A phenylalanine on a loop between helices was the most distinctive residue of this site, offering a binder both an aromatic ring to pack against and backbone groups for hydrogen bonding. The target was a MerR family transcriptional regulator from Rummeliibacillus pycnus, possibly a single domain of it, and the binder was a 79-residue minibinder.

Target sequence: MKIGEFLEKIQSTKDTIRYYEELSLIEPLTKGDKRDYTEKDMNDFYIIKEMESLGLTIREIQTIFHIKRSAGFHSPSLLQDIQDKINGNIRKIESIEKELSIRKMKLNCLLSKLENLHNRD

Starting binder: MSDKTADELIAEIREVLPEVKAFAERGDLRLPAKSARLIALRREAEEKASTEEQREAVADLDDQGWYAFMDGLKRIREQ

Every structure here was computed, and every binding outcome was estimated from those models rather than measured.

That phenylalanine was Phe73, in the target loop running from Gly72 to Ser75. The binder's second helix lay against Phe73 and His74. Its third helix stretched from this loop across the neighbouring target helices, setting Trp66, Tyr67 and Met70 against the target's Ile47, with salt bridges on either side. Each trial made substitutions in the baseline, meaning the best design so far, and was compared with it.

## Trial 1: binder position 38

The predicted consequence of Leu38Gln was strengthened binding. Leucine, in the second helix, had packed against the target's Phe73 and His74, whereas the polar glutamine made no lasting contact. The binder's Arg42 and Tyr67 also lost hydrogen bonds, so the contacts did not explain the gain. Gln38 entered the baseline.

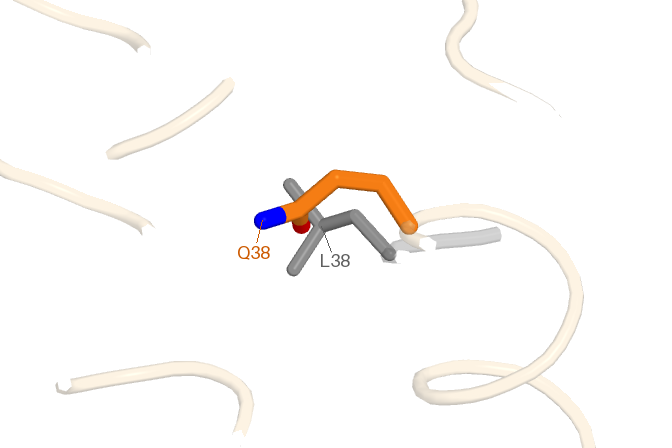
Leu38Gln, with the old binder laid onto the new pose, the old side chain gray and the new one orange; target residues, blue in close-ups, are too distant to be drawn here. Dashes in these pictures mark polar contacts in a single prediction; only those that persist from model to model count as bonds in the text.

## Trial 2: binder position 42

Where Arg42Leu was made, the modelled affinity climbed. Arginine had by now only grazed the target's Phe73. Leucine packed against His74, and the binder's neighbouring Arg43 gained packing and a backbone hydrogen bond with that histidine. A compact nonpolar side chain probably let the second helix settle against the loop, although the binder's Trp66 lost some packing elsewhere. Leu42 was kept.

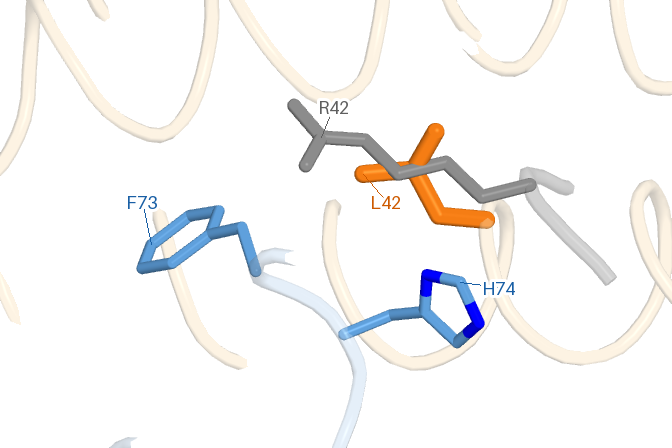
Arg42Leu beside the target's Phe73 and His74.

## Trial 3: binder position 39

With Ile39Met introduced, the prediction was steady binding. Isoleucine, also in the second helix, had packed on the target's Phe73 and His74, and the longer methionine reached Leu79 as well. Extra nonpolar reach apparently offered little by itself, and the baseline retained Ile39.

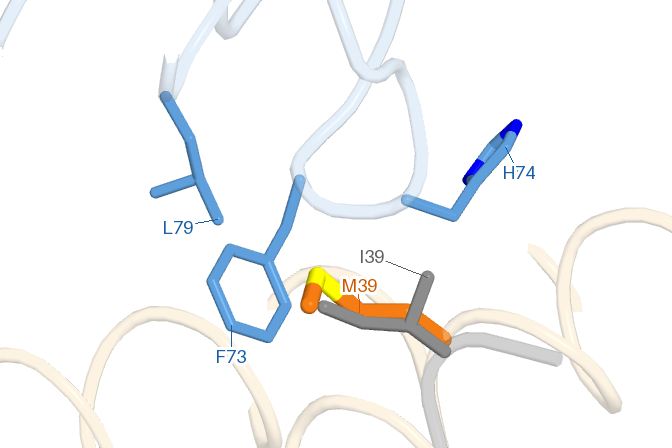
Ile39Met with the target's Phe73, His74 and Leu79.

## Trial 4: binder positions 35 and 39

Together, Ser35Ala and Ile39Arg strengthened predicted binding. Position 35 only brushed the target's Phe73, before and after. Arg39 kept isoleucine's packing, extended it to Leu79, and hydrogen-bonded to the backbone of Phe73, His74 and Ser75. Arginine can lay its long stem along nonpolar groups while its tip donates to backbone carbonyls, a plausible fit for this loop. The trial did not separate the two substitutions, and both were carried forward.

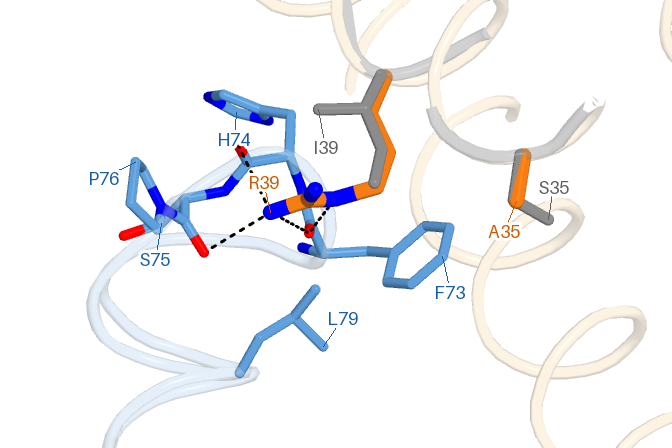
Ile39Arg and Ser35Ala near the target's Phe73, His74, Ser75 and Leu79.

## Trial 5: binder positions 46, 62 and 70

Where Glu46Asp, Asp62Trp and Met70Lys were made, predicted affinity fell sharply, and the binder could not be placed reliably. In the baseline, Glu46 had hydrogen-bonded to the target's His74 and Met70 had packed on Ile47. Asp62, in the third helix, had joined a salt bridge with the target's Lys68 to hydrogen bonds with the loop backbone. A bulky ring there, or a charge beside Ile47, could each have been disruptive. The baseline stood.

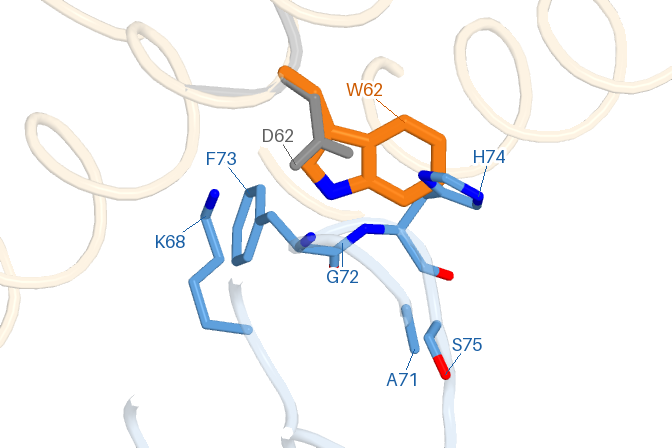
Asp62Trp, laid onto the earlier design's pose, with the target's Lys68 and Ala71 through Ser75.

## Trial 6: binder positions 42, 43 and 77

Introducing Leu42Phe, Arg43Ala and Arg77Lys gave looser binding in the model. Lys77 preserved arginine's salt bridge with the target's Glu50 and its packing on Leu54, while Phe42 added contact with Phe73. However, Ala43 gave up arginine's hold on the target's His74, and the binder's Arg39 lost backbone hydrogen bonds to Phe73 and His74. These polar losses may have outweighed the new packing. None of the substitutions was kept.

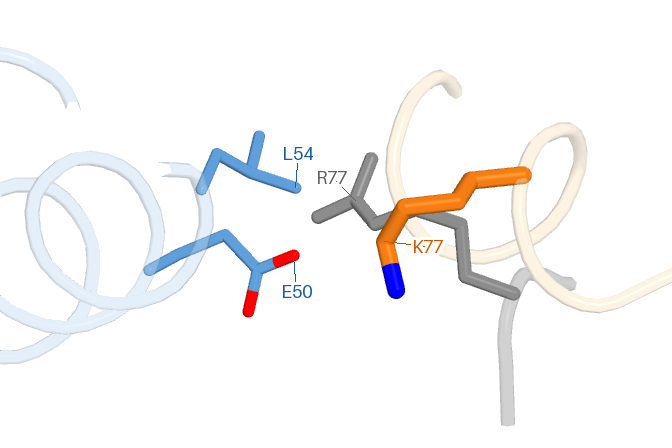
Arg77Lys with the target's Glu50 and Leu54.

## Trial 7: binder positions 35 and 39

The computed consequence of Ala35Leu with Arg39Tyr was greatly weakened binding. Leu35, like alanine, hardly reached the target's Phe73. Tyr39 packed along the loop and still hydrogen-bonded to the backbone of His74 and Ser75, but the bond to Phe73 disappeared, as did the one from the binder's Arg43 to His74. A rigid ring may have fitted the loop less well than flexible arginine. The pair was dropped.

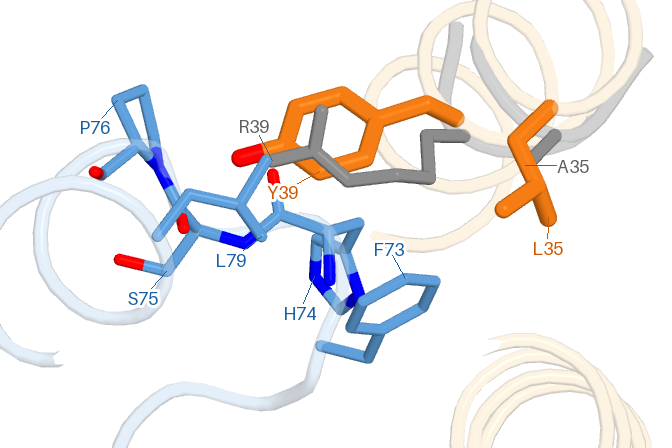
Arg39Tyr and Ala35Leu near the target's Phe73, His74, Ser75 and Leu79.

## Trial 8: binder positions 63 and 70

Where Asp63Leu and Met70Val were made, modelled affinity dropped steeply, and no trustworthy arrangement of the complex emerged. Both lay in the third helix, where Asp63 had formed a salt bridge with the target's Lys68 and Met70 had rested on Ile47. Leucine cannot pair with a charge, and valine is shorter and less suited to a helix than methionine, so either might have been responsible. The baseline was unchanged.

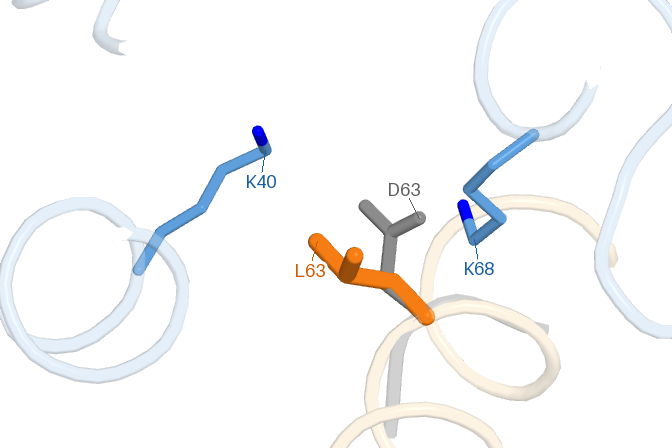
Asp63Leu, laid onto the earlier design's pose, with the target's Lys40 and Lys68.

## Trial 9: binder positions 38, 46 and 61

With Gln38Leu, Glu46Ala and Leu61Tyr introduced, the model showed tighter binding. Positions 38 and 61 had no persistent target contact before or after, and Ala46 exchanged glutamate's hydrogen bond with the target's His74 for a glancing touch. Elsewhere, the binder's Asp63 regained a salt bridge with Lys40 that the starting design had made. The benefit may have been indirect, and no single substitution could be credited. All three entered the baseline, returning position 38 to its original leucine.

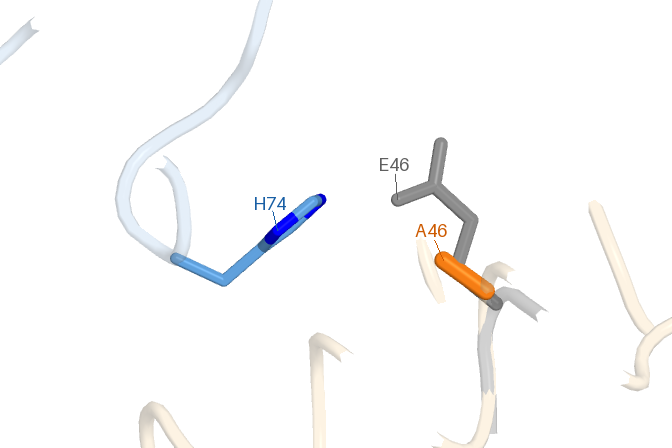
Glu46Ala beside the target's His74.

## Trial 10: binder positions 39 and 62

Arg39Phe with Asp62Met weakened predicted binding severely and left the binder's placement uncertain. Arg39 and Asp62 had both hydrogen-bonded to the backbone of the target loop, and Asp62 had also paired with Lys68. Neither nonpolar replacement could supply such bonds, which probably cost the binder its hold on the loop. Neither was retained.

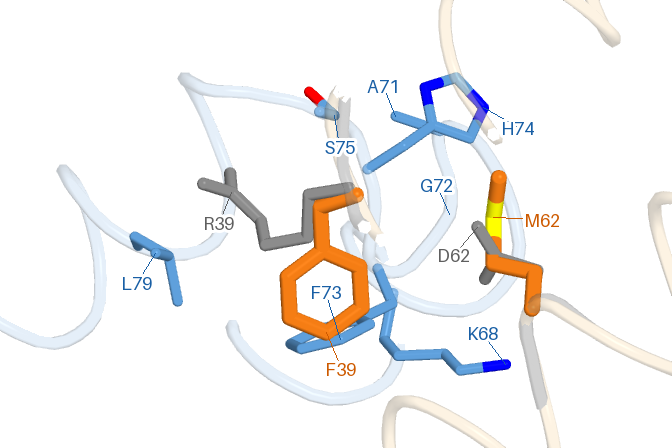
Arg39Phe and Asp62Met, laid onto the earlier design's pose, with the target's Lys68, Phe73, His74 and Leu79.

## Trial 11: binder position 39

Where Arg39Tyr was made alone, computed affinity fell a long way. Tyrosine matched arginine's packing on the target's Phe73, His74 and Leu79, but hydrogen-bonded to the backbone of His74 instead of Phe73 and Ser75. As in trial 7, the binder's Arg43 lost its own bond to His74. Tyrosine was thus enough to cause a large loss, perhaps by disturbing its neighbours' fit. Arg39 stayed.

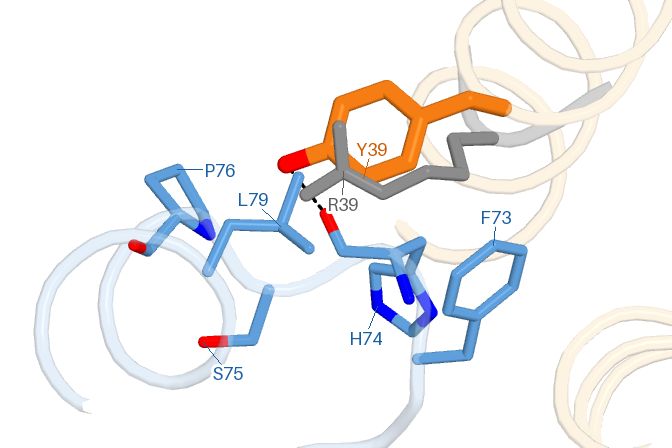
Arg39Tyr with the target's Phe73, His74, Ser75 and Leu79.

## Trial 12: binder position 39

Introducing Arg39Asn led to looser predicted binding. Asparagine kept the backbone hydrogen bond to the target's Phe73 and packed on Phe73 and His74, but reached neither Ser75 nor Leu79. It seemed to have suitable polarity without sufficient length, and the baseline kept arginine.

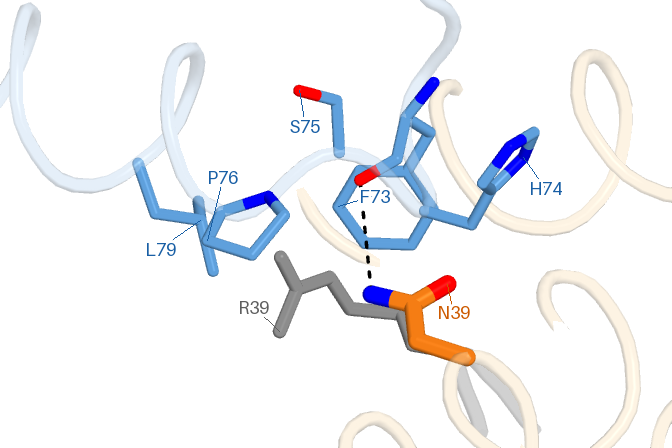
Arg39Asn with the target's Phe73, His74, Ser75 and Leu79.

## Trial 13: binder positions 35 and 42

The modelled consequence of Ala35Leu with Leu42Phe was weakened binding. Leu35 packed on the target's Phe73, which alanine had merely skimmed, and Phe42 added Phe73 to the His74 contact that leucine had made. The added contacts did not account for the decline, though crowding around the loop was one possibility. Both substitutions were discarded.

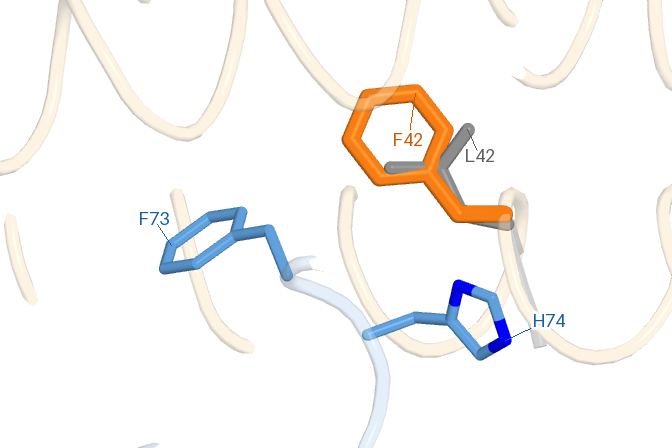
Leu42Phe beside the target's Phe73 and His74.

## Trial 14: binder positions 39 and 67

Where Arg39Ile and Tyr67Phe were made, predicted affinity dropped markedly. Ile39 still packed on the target's Phe73 and His74, but lost the backbone hydrogen bonds and the Leu79 contact. In the third helix, Phe67 stayed against the target's Asn43 and Ile47 but, lacking a hydroxyl, lost tyrosine's hydrogen bonds and packing with Lys40 and Asp44. Polar anchoring had been removed from two separate patches, and the pair was not adopted.

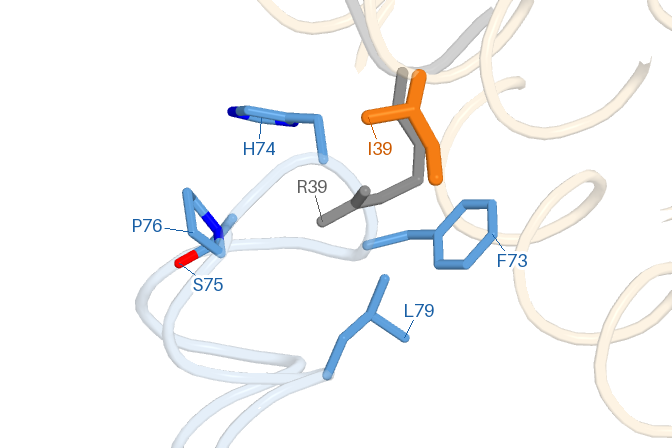
Arg39Ile, from the paired substitution, with the target's Phe73, His74, Ser75 and Leu79.

## Trial 15: binder position 39

With Arg39Ile introduced alone, the model gave looser binding. Isoleucine again packed on the target's Phe73 and His74 without bonding to the backbone, and the binder's Asp63 and Tyr67 lost their polar links to Lys40. Arg39 was retained, and the result supported its part in the gain of trial 4. Because this decline was smaller than in trial 14, Tyr67Phe had apparently carried an additional cost there.

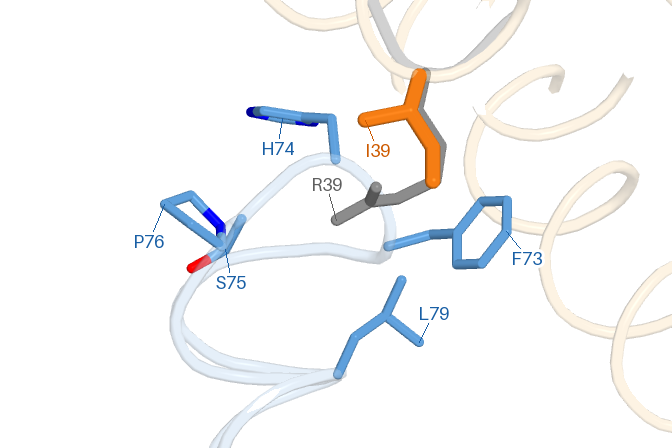
Arg39Ile alone, with the target's Phe73, His74, Ser75 and Leu79.

## Trial 16: binder positions 46, 62 and 70

Ala46Gly, Asp62Ser and Met70Gly together weakened computed binding greatly. Gly46 lost alanine's faint contact with the target's His74, and Gly70 no longer packed on Ile47. Ser62 still hydrogen-bonded to Phe73 and His74, but lacked aspartate's salt bridge with Lys68 and its packing on the loop. Glycine also tends to destabilize helices, so several causes were plausible. The baseline remained.

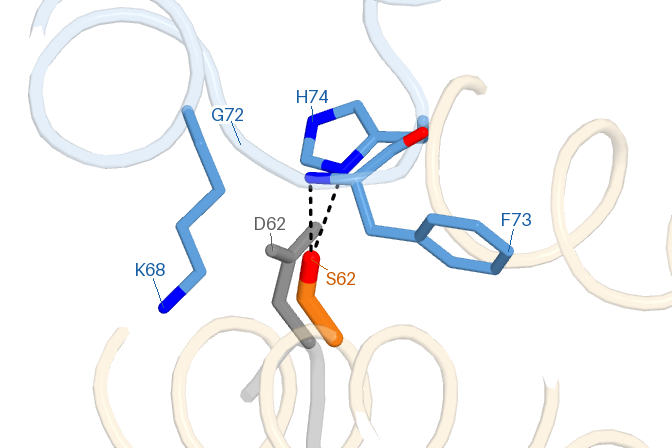
Asp62Ser with the target's Lys68, Gly72, Phe73 and His74.

## Trial 17: binder positions 39, 42 and 43

Where Arg39Gln, Leu42Phe and Arg43Gly were made, modelled affinity fell steeply. Like asparagine before it, Gln39 bonded to the backbone of the target's Phe73 but missed Ser75 and Leu79. Phe42 touched both Phe73 and His74, while Gly43 lost arginine's backbone hydrogen bond to His74 and most of its packing. The added ring apparently could not compensate for removing both arginines, and the variant was set aside.

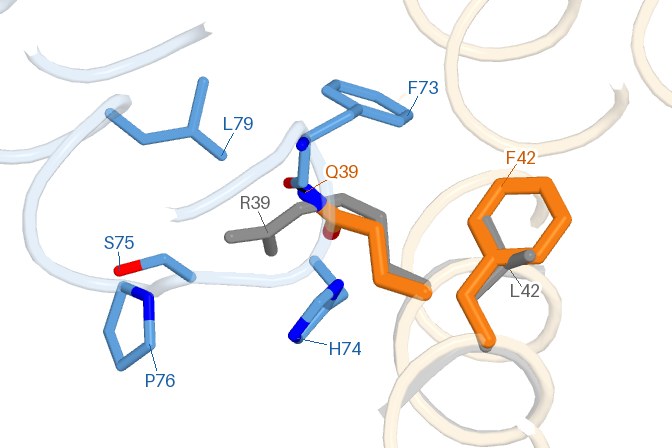
Arg39Gln and Leu42Phe near the target's Phe73, His74, Ser75 and Leu79.

## Trial 18: binder positions 42, 62 and 67

Introducing Leu42Tyr, Asp62His and Tyr67Phe gave far looser predicted binding, with no dependable model of the complex. Tyr42 put a larger side chain where leucine had met the target's His74. His62 removed the negative charge that had paired with Lys68, and Phe67 removed the hydroxyl near Lys40 and Asp44. Their separate effects could not be resolved, and none was carried forward.

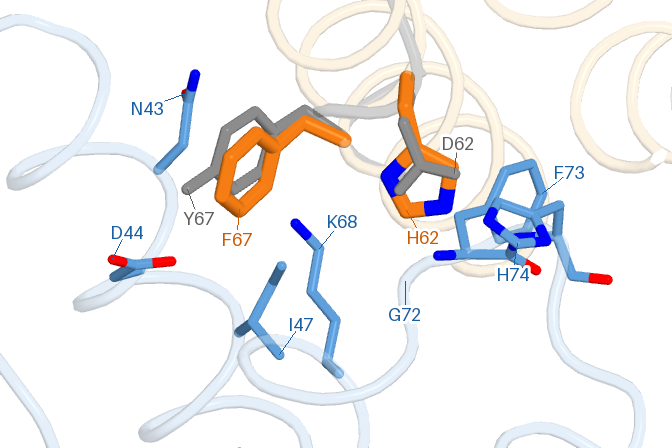
Tyr67Phe and Asp62His, laid onto the earlier design's pose, with the target's Asp44, Ile47, Lys68 and Phe73.

## Trial 19: binder position 69

The predicted consequence of Phe69Leu was essentially preserved binding. From the third helix, leucine packed on the target's Phe73 as phenylalanine had. The binder's Leu42 gained contact with that ring, while Asp63 lost its salt bridge with Lys40. Nonpolar contact seemed sufficient here without an aromatic ring, but with no clear gain the baseline kept Phe69.

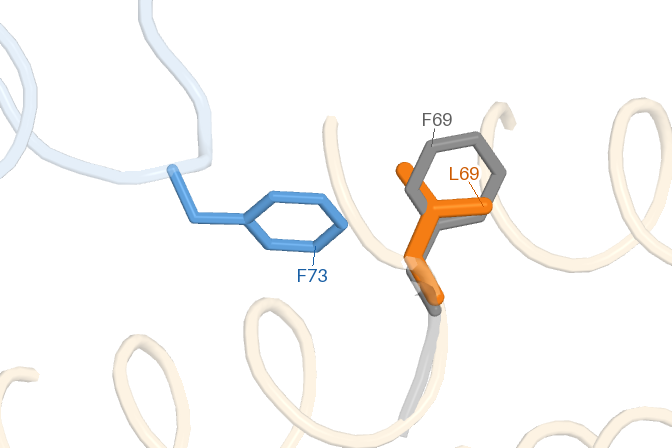
Phe69Leu beside the target's Phe73.

## What the predictions favored

The best design overall came from trial 9 and carried Ser35Ala, Ile39Arg, Arg42Leu, Glu46Ala and Leu61Tyr. Its interface was modelled with confidence, and its predicted binding was far stronger than that of the starting design.

Final binder: MSDKTADELIAEIREVLPEVKAFAERGDLRLPAKAARLRALLREAAEKASTEEQREAVADYDDQGWYAFMDGLKRIREQ

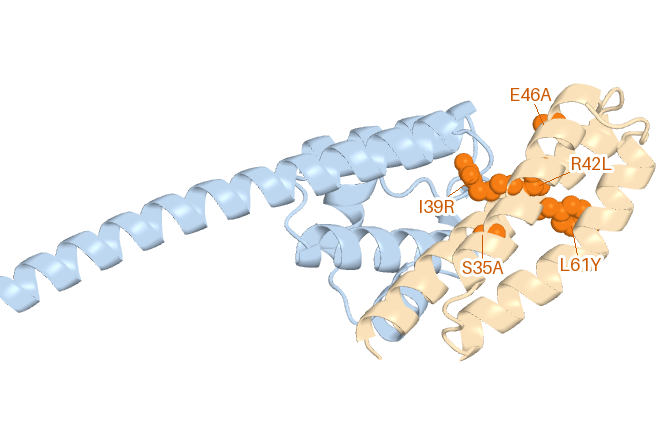
The whole final complex, with the target pale blue, the binder pale orange and the side chains that differ from the start as orange spheres.

At the target's Phe73 loop, the predictions favored a binder that combined packing with hydrogen bonds to the backbone. Arginine served best at binder position 39, probably because it was long, flexible and polar at the tip. Leucine suited position 42, beside an Arg43 that held the target's His74, and either phenylalanine or leucine served at 69.

Along the binder's third helix, the favored designs kept Asp62 against the loop and the target's Lys68, Asp63 between Lys40 and Lys68, and Tyr67 bonded to Lys40 and Asp44. Met70 covered the target's Ile47, and Arg77 paired with Glu50. Evidence for these positions came from combined substitutions, while Trp66, packed among the target's Ile47, Phe73, Leu78 and Ile82, was never varied.

The predictions argued against aromatic or shorter side chains at binder position 39, and against combinations that added bulk at 35 and 42 or stripped away Arg43. Every variant that replaced Asp62 or Met70 fared far worse, though always with other substitutions present. Above all, they favored preserving the polar anchors around the loop over simply adding nonpolar contact.